User: An exposed leucine on a helix of SdhE, an FAD assembly factor from Alphaproteobacteria, lies beneath this 93-residue minibinder. What surrounds it?

The target: MAGHMNRELLLKEVKYRASYRGTLELDNVCRSLLPHLESLDDAELAAIAELLQQGENHLMSWLVEGGDVPEEWQLQVGLVRHFFKNRDKAVA

The starting binder: SEAIELFRAKLKARRLLREKPLSPRAAERIREEARGSSPRIARLADEVYEAARRGRGSARSLMIKALVAMFDERDEERVIELVRAIARVIEED

Folding the sequences together gives this model.
């Protein structure tokens, strides 16, 4: 029960944070996550949620401007970039 | 779905890399597993091995860089198998 509620709340948080960012460019990149969220497990969702909680300036640098990504965020940024690059392909 | 499976396996590998240094033995096994991969991935695996042999903390950073580069590989099935093998090698070390 608790784990089930935690996933629903985590999904809502990630959907919100991916949908509402401070710039159009960041909005577009982060929204590429939306079709894939239901396929992620709880640990993966948590890792993405932690990325999306980082500051707007950092996310702009890492996801939009091509700045150096700290090691702890590199895999999450890599996934988001991959989804953005492939956003026009059918979701499996 | 393949990108998600790759992400899942890569997160496991990163977690294991944070728990202990990448040994030269594990790095050599990873290099052997990577031989059938693209020249880019094989070269990164060589760099990981050289850093691990020197006992440098850069081995972890290079391994993470290699895992990120694998999002761009064409042969997704081979890459999934490689990432899983990497995680297994690190775990067994």
């Amino acid at each position: 029960m608790a784990g089930h509620m935690n996933r629903e709340l985590l999904l809502k948080e990630v959907k919100y944070r991916a949908s509402y960012r401070g710039t159009l460019e960041l909005d577009n990149v982060c929204r590429s996550l939306l079709p894939h969220l239901e396929s992620l497990d709880d640990a993966e969702l948590a890792a993405i949620a932690e990325l999306l909680q980082q500051g707007e300036n950092h996310l702009m640098s890492w996801l939009v401007e091509g700045g150096d990504v700290p090691e702890e965020w590199q895999l999450q940024v890599g996934l988001v970039r991959h989804f953005f690059k492939n956003r026009d392909k059918a979701v499996a | 779905s393949e990108a998600i499976e790759l992400f899942r396996a890569k997160l496991k590998a990163r977690r294991l890399l944070r728990e202990k240094p990448l040994s030269p033995r594990a790095a050599e096994r990873i290099r052997e597993e990577a031989r059938g991969s693209s020249p880019r991935i094989a070269r990164l695996a060589d760099e990981v091995y050289e850093a691990a042999r020197r006992g440098r903390g850069s081995a972890r950073s290079l391994m993470i860089k290699a895992l990120v580069a694998m999002f761009d590989e064409r042969d997704e099935e081979r890459v999934i198998e490689l990432v899983r093998a990497i995680a297994r090698v690190i775990e067994e070390d």

Advisor: That is the target's Leu75, in a hydrophobic patch with Leu40, Leu79 and Phe83, bordered by acidic Asp41, Glu44, Glu71 and Glu72. The binder covers it with its first and fourth helices. All structures and outcomes here are computed, not measured. Each variant is compared with the template, the best design so far.

User: Is it true that Phe7Trp with Arg14Leu would leave binding unaffected?

Advisor: No, predicted binding drops sharply. In the binder's first helix, Phe7 rests against the target's Glu44, Leu75, Gln76 and Leu79. Tryptophan reaches Leu40 and Ile48 but leaves Gln76. Leu14 lacks arginine's hydrogen bonds to Gln76 and the Glu72 backbone, and the binder's Arg8 loses its salt bridge to Asp41. Either mutation could be responsible.

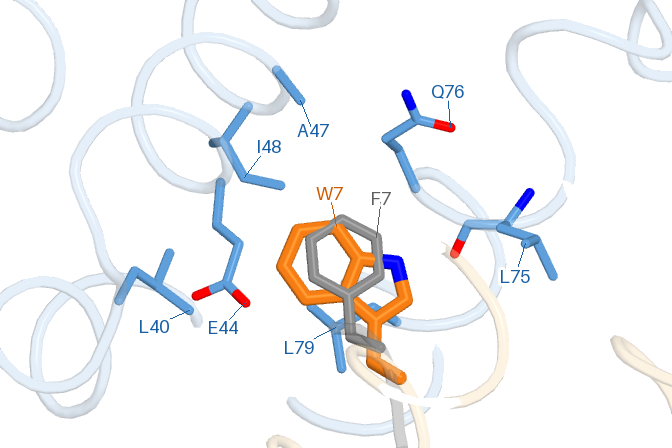
Phe7Trp near the target's Leu40, Ile48 and Leu75, with the old side chain gray, the new one orange and target residues blue. Dashes in these pictures mark polar contacts in a single prediction; the text goes by what most predictions agree on, which may be fewer bonds.

User: Would swapping the template for the Arg14Glu, Arg18Ser variant improve our hit?

Advisor: No, a large predicted setback. Glu14 still touches the target's Leu75 but loses both hydrogen bonds, and brings negative charge toward an acidic edge. Ser18, further along the helix, gives up only a faint contact with Glu72. That points toward position 14, though the pair doesn't isolate it.

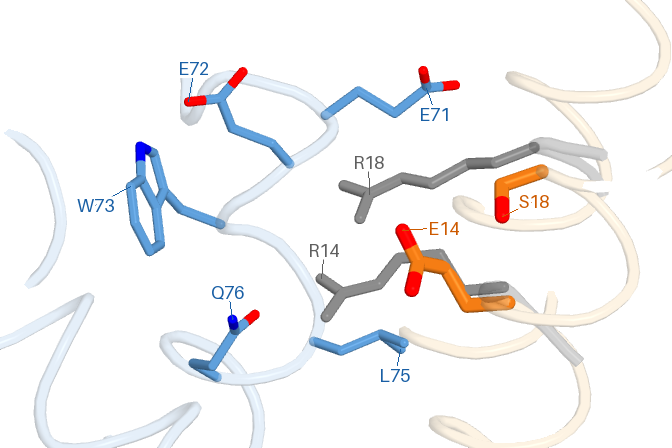
Arg14Glu and Arg18Ser beside the target's Glu71, Glu72 and Gln76.

User: Does the Phe7Val variant bind more tightly than the template?

Advisor: No, predicted binding is far weaker. Valine touches the target's Leu79 and Phe83, abandoning Glu44, Leu75 and Gln76. The binder's Arg8 loses Asp41, and Arg14 loses the Glu72 backbone. The ring's shape probably keeps the helix seated.

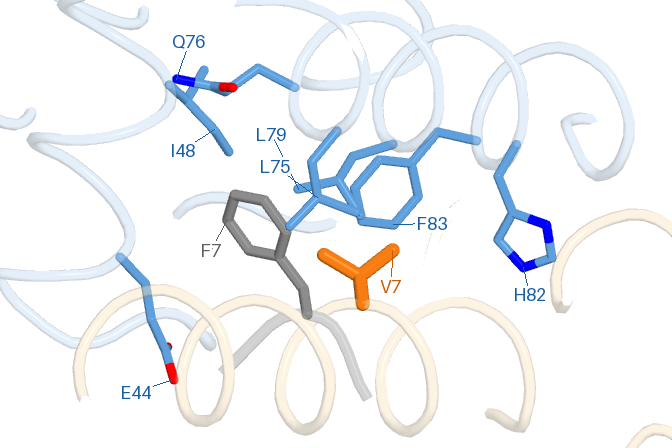
Phe7Val among the target's Leu75, Leu79 and Phe83.

User: Would Arg18Tyr leave binding unaffected?

Advisor: No, predicted binding rises, and this becomes the template. Where arginine only grazes the target's Glu72, tyrosine lies against Glu71 and hydrogen-bonds to it. The binder's Leu11 also gains contact with Leu75. These additions plausibly explain the gain in this setting.

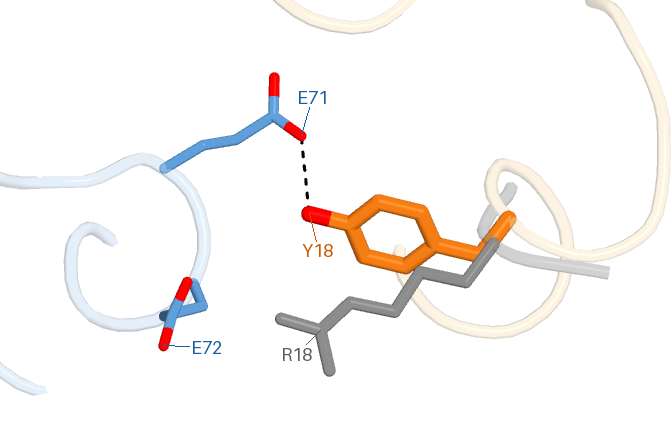
Arg18Tyr next to the target's Glu71 and Glu72.

User: Would switching to Arg14Ile with Leu67Tyr be an improvement?

Advisor: No, the prediction is much worse. Ile14 loses arginine's hydrogen bonds and scarcely reaches the target's Leu75. Position 67, in the fourth helix, only brushes Leu75 with either side chain, while the binder's Val68 loses contact with it. The blame can't be divided.

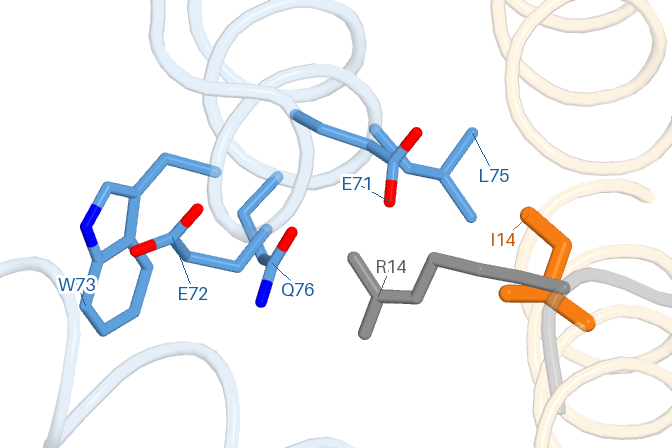
Arg14Ile near the target's Glu72, Leu75 and Gln76.

User: Does Arg8Leu bind more tightly than the template?

Advisor: No, binding is expected to be far weaker. Arg8, in the first helix, forms salt bridges with the target's Asp41 and Glu44. Leucine touches both and makes a backbone hydrogen bond with Glu44, but cannot pair with their charges, which is probably the cost.

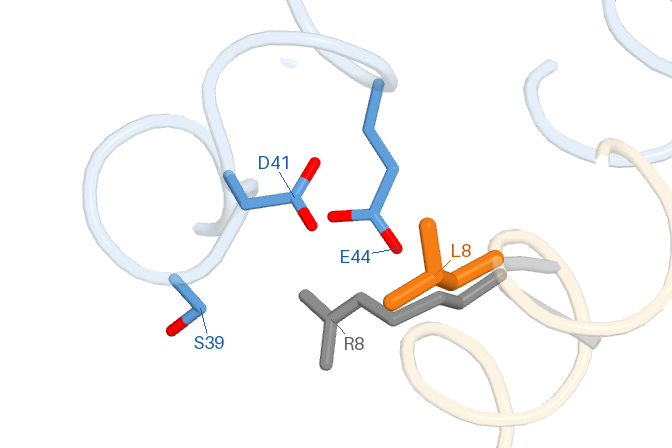
Arg8Leu facing the target's Asp41 and Glu44.

User: Is binding unaffected by Phe7Asn?

Advisor: No, predicted binding falls steeply, and the binder has no reliable placement, so new contacts can't be read. A small polar amide presumably cannot replace the ring against the target's Leu75 and Leu79.

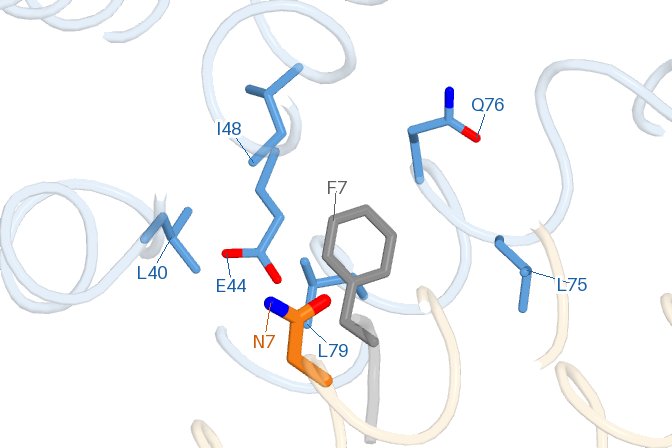
Phe7Asn with the target's Glu44, Leu75 and Leu79.

User: Would a variant combining Ile4Phe, Phe7Asn, Lys10Phe and Leu11Ile improve our hit?

Advisor: No, a large predicted setback, again with no trustworthy arrangement. In the template, Ile4 sits against the target's Ser39, Leu40 and Phe83, while Lys10 and Leu11 touch Leu75. Phe7Asn does severe damage alone, so the other first-helix mutations can't be judged, except that they don't rescue it.

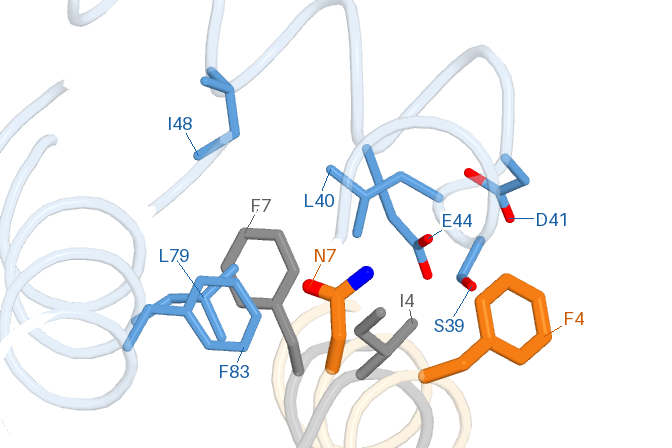
Phe7Asn and Ile4Phe, laid onto the template's pose, near the target's Leu40, Leu79 and Phe83.

User: Does Arg14Phe bind more tightly?

Advisor: No, modelled binding is much weaker. The ring lies against the target's Glu72 and Leu75 but cannot make arginine's hydrogen bonds, and the binder's Leu11 leaves Leu75. This single mutation suggests the position needs a long, positive hydrogen-bond donor, consistent with the leucine, glutamate and isoleucine variants.

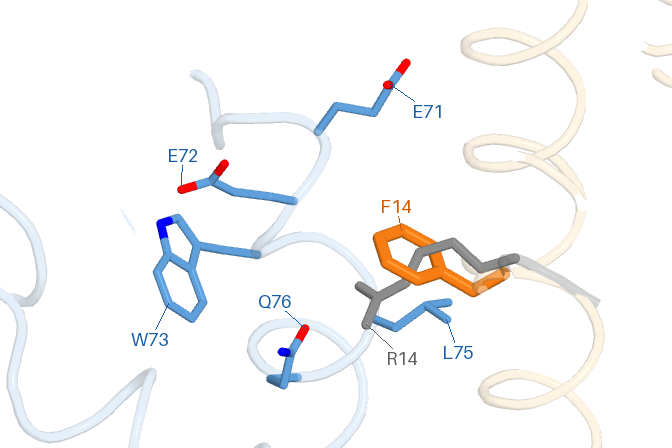
Arg14Phe beside the target's Glu72, Leu75 and Gln76.

User: Would Leu11Phe with Tyr18Lys leave binding as it is?

Advisor: No, predicted binding drops a long way. Phe11 meets the target's Ala43 and Ala47 instead of Leu75, and Lys18 has no lasting contact where tyrosine holds Glu71. Either loss may matter.

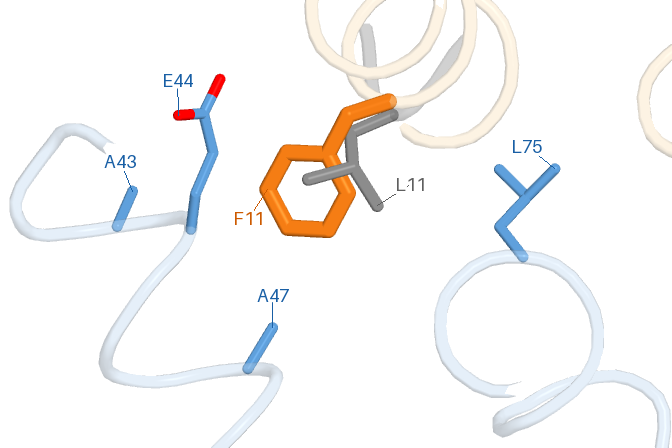
Leu11Phe near the target's Ala43, Ala47 and Leu75.

User: Would trading the template for Arg8Tyr with Val68Ala improve it?

Advisor: No, a major predicted setback. Tyr8 touches the target's Glu44 and makes a backbone hydrogen bond there, but both salt bridges disappear. Ala68, in the fourth helix, keeps Gln74 and loses Leu75. The lost charge echoes Arg8Leu, though either mutation could contribute.

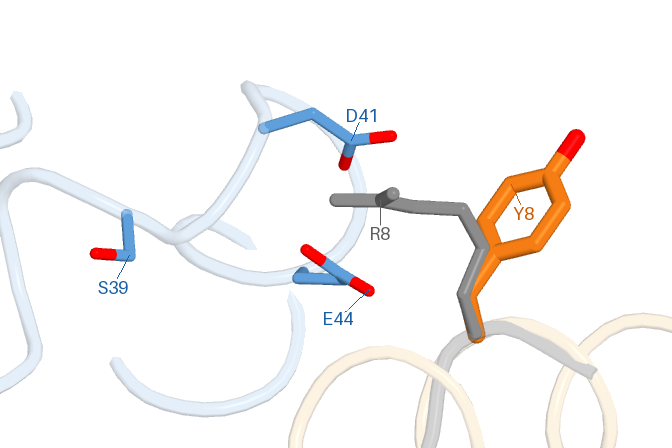
Arg8Tyr facing the target's Asp41 and Glu44.

User: Does Phe7Ile bind more tightly than the template?

Advisor: No, it is predicted to bind far more weakly. Isoleucine leaves the target's Glu44, Leu75 and Gln76 for Leu79, His82 and Phe83. The binder's Ile4 loses Leu40, and Arg8 loses Asp41. As with valine, hydrophobicity seems insufficient without phenylalanine's shape.

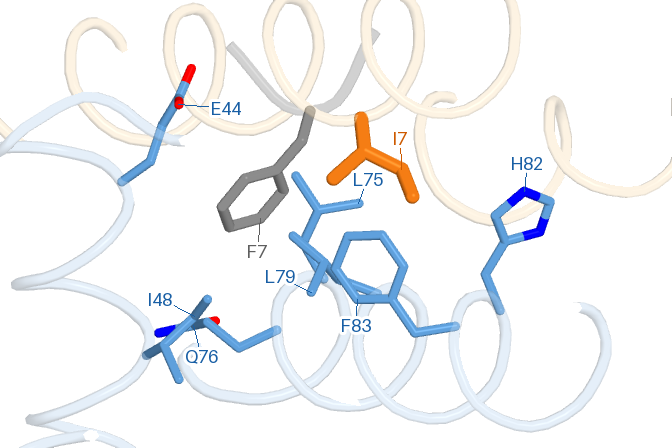
Phe7Ile among the target's Leu79, His82 and Phe83.

User: Is it true that Ser61Ala with Glu76Leu would leave binding unaffected?

Advisor: No, predicted binding rises, and both mutations enter the template. Ala61, in the fourth helix, gives up serine's hydrogen bond to the target's Glu71. The binder's Leu76, in the fifth, skims His82, where glutamate has no stable contact. The binder's Asp72 also loses its salt bridge to Lys85. These contacts don't explain the gain.

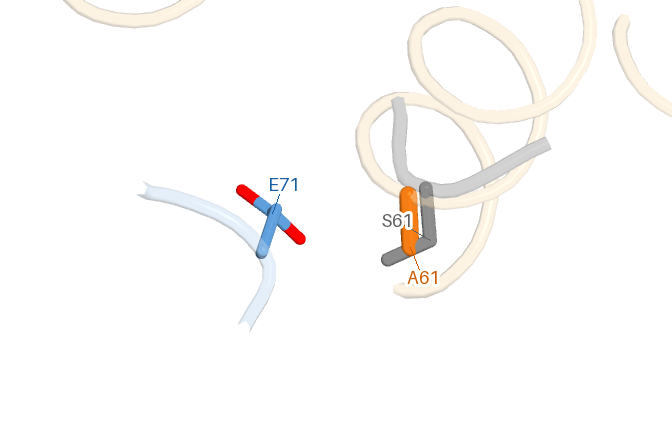
Ser61Ala beside the target's Glu71.

User: Would adopting Ala3Pro, Lys10Ala, Ser58Asp and Ile64Thr together improve our hit?

Advisor: Yes, a predicted improvement, and all are carried forward. Pro3, early in the first helix, settles against the target's His82 and Phe83, which alanine only grazes. Ala10 keeps contact with Leu75, and loop position 58 stays clear of the target. Thr64, in the fourth helix, keeps isoleucine's contacts with Glu71 and Gln74 and adds a hydrogen bond to Glu71, while the binder's Tyr18 loses its hold there. Pro3 and Thr64 are plausible contributors, but neither is isolated.

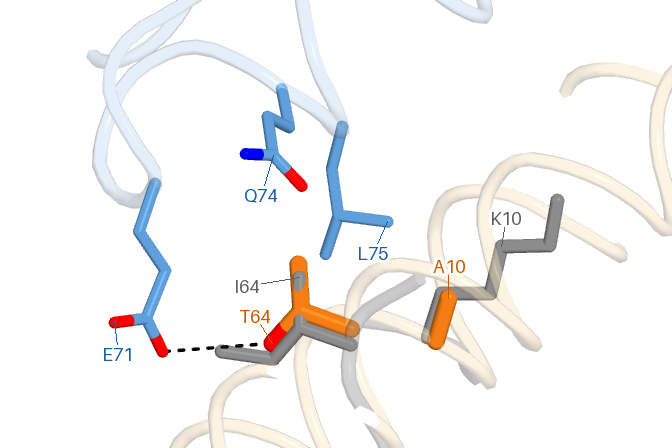
Ile64Thr and Lys10Ala near the target's Glu71, Gln74 and Leu75.

User: Does Arg56Glu with Val68Ala bind more tightly?

Advisor: No, predicted binding is essentially unchanged, so the template stays. Loop position 56 has no lasting target contact either way. Ala68 again keeps the target's Gln74 and loses Leu75, while the binder's Phe7 gains Ile48 and Lys65 gains a backbone hydrogen bond with Gln74. This tolerance suggests Arg8Tyr drives the earlier paired loss, although the templates differ.

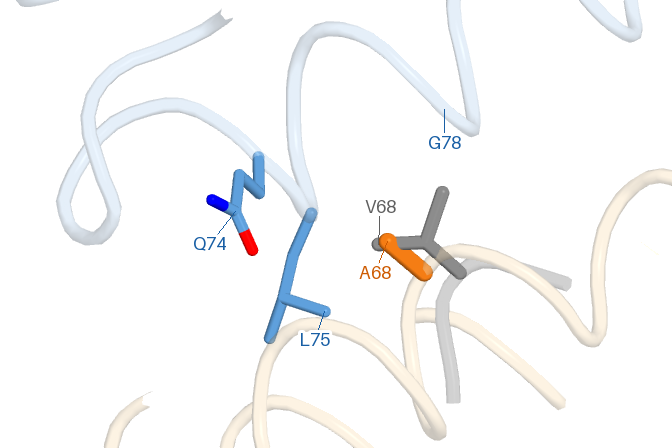
Val68Ala near the target's Gln74, Leu75 and Gly78.

User: Would Tyr18Phe leave binding unaffected?

Advisor: Yes, essentially unaffected in the prediction, and tyrosine stays. In this template Tyr18 only brushes the target's Glu71, so removing its hydroxyl costs no hydrogen bond. Phenylalanine sits against Glu71 without evident benefit.

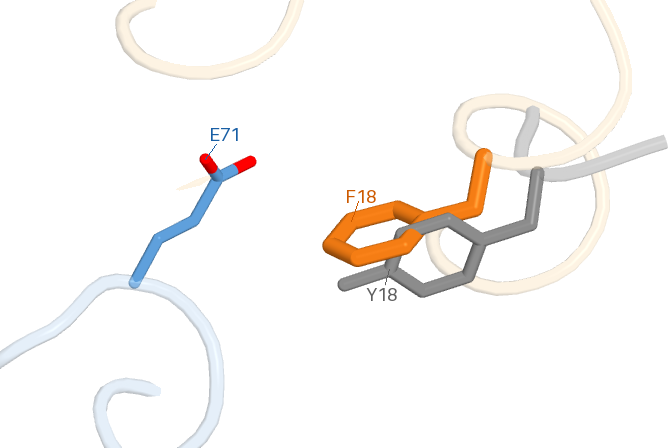
Tyr18Phe beside the target's Glu71.

User: Would swapping in Tyr18Glu with Lys65Ala improve our hit?

Advisor: No, it's a lateral change in the prediction, and the template stands. Glu18 makes no sustained target contact, and position 65, in the fourth helix, just skims the target's Gln74 with either side chain. Position 18 seems to matter little here, perhaps because the binder's Thr64 now engages Glu71.

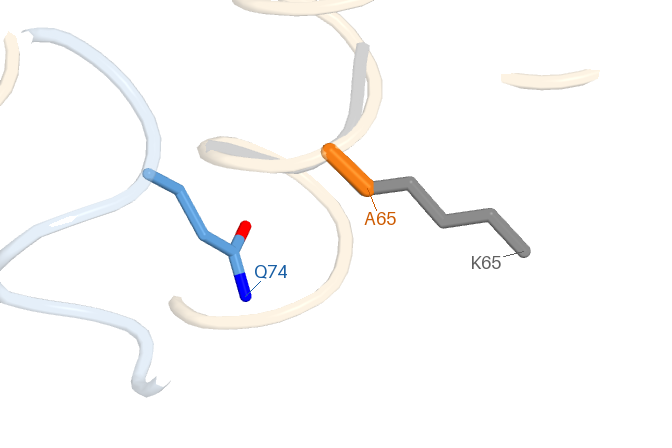
Lys65Ala near the target's Gln74.

User: Which design is best overall, and what does this target want?

Advisor: The best carries Ala3Pro, Lys10Ala, Arg18Tyr, Ser58Asp, Ser61Ala, Ile64Thr and Glu76Leu. It is predicted to bind far better than the start, with a confidently modelled interface.

Its sequence: SEPIELFRAALKARRLLYEKPLSPRAAERIREEARGSSPRIARLADEVYEAARRGRGDARALMTKALVAMFDERDLERVIELVRAIARVIEED

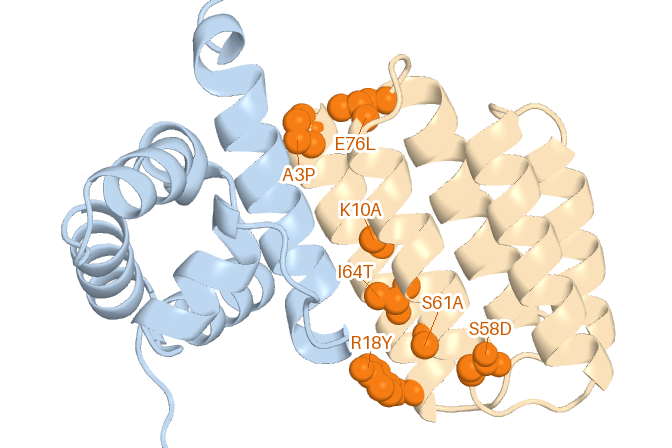
The whole final complex, with the target pale blue, the binder pale orange and side chains that differ from the start as orange spheres.

The predictions favor a hydrophobic center flanked by arginines. On the binder, they favor phenylalanine at 7 against the target's Leu75 and Leu79, arginine at 8 pairing with Asp41 and Glu44, and arginine at 14 hydrogen-bonding to the Glu72 backbone.

Around these, the binder's Pro3, Ile4 and Phe71 cover the patch toward the target's His82 and Phe83, while its Arg60 and Thr64 offer charge and a hydroxyl to Glu71, though their separate contributions are untested. Binder positions 18, 56, 65 and 68 appear tolerant in the final setting.

The predictions disfavor small branched or polar side chains at 7, and uncharged replacements for either flanking arginine, even ones that still touch the target.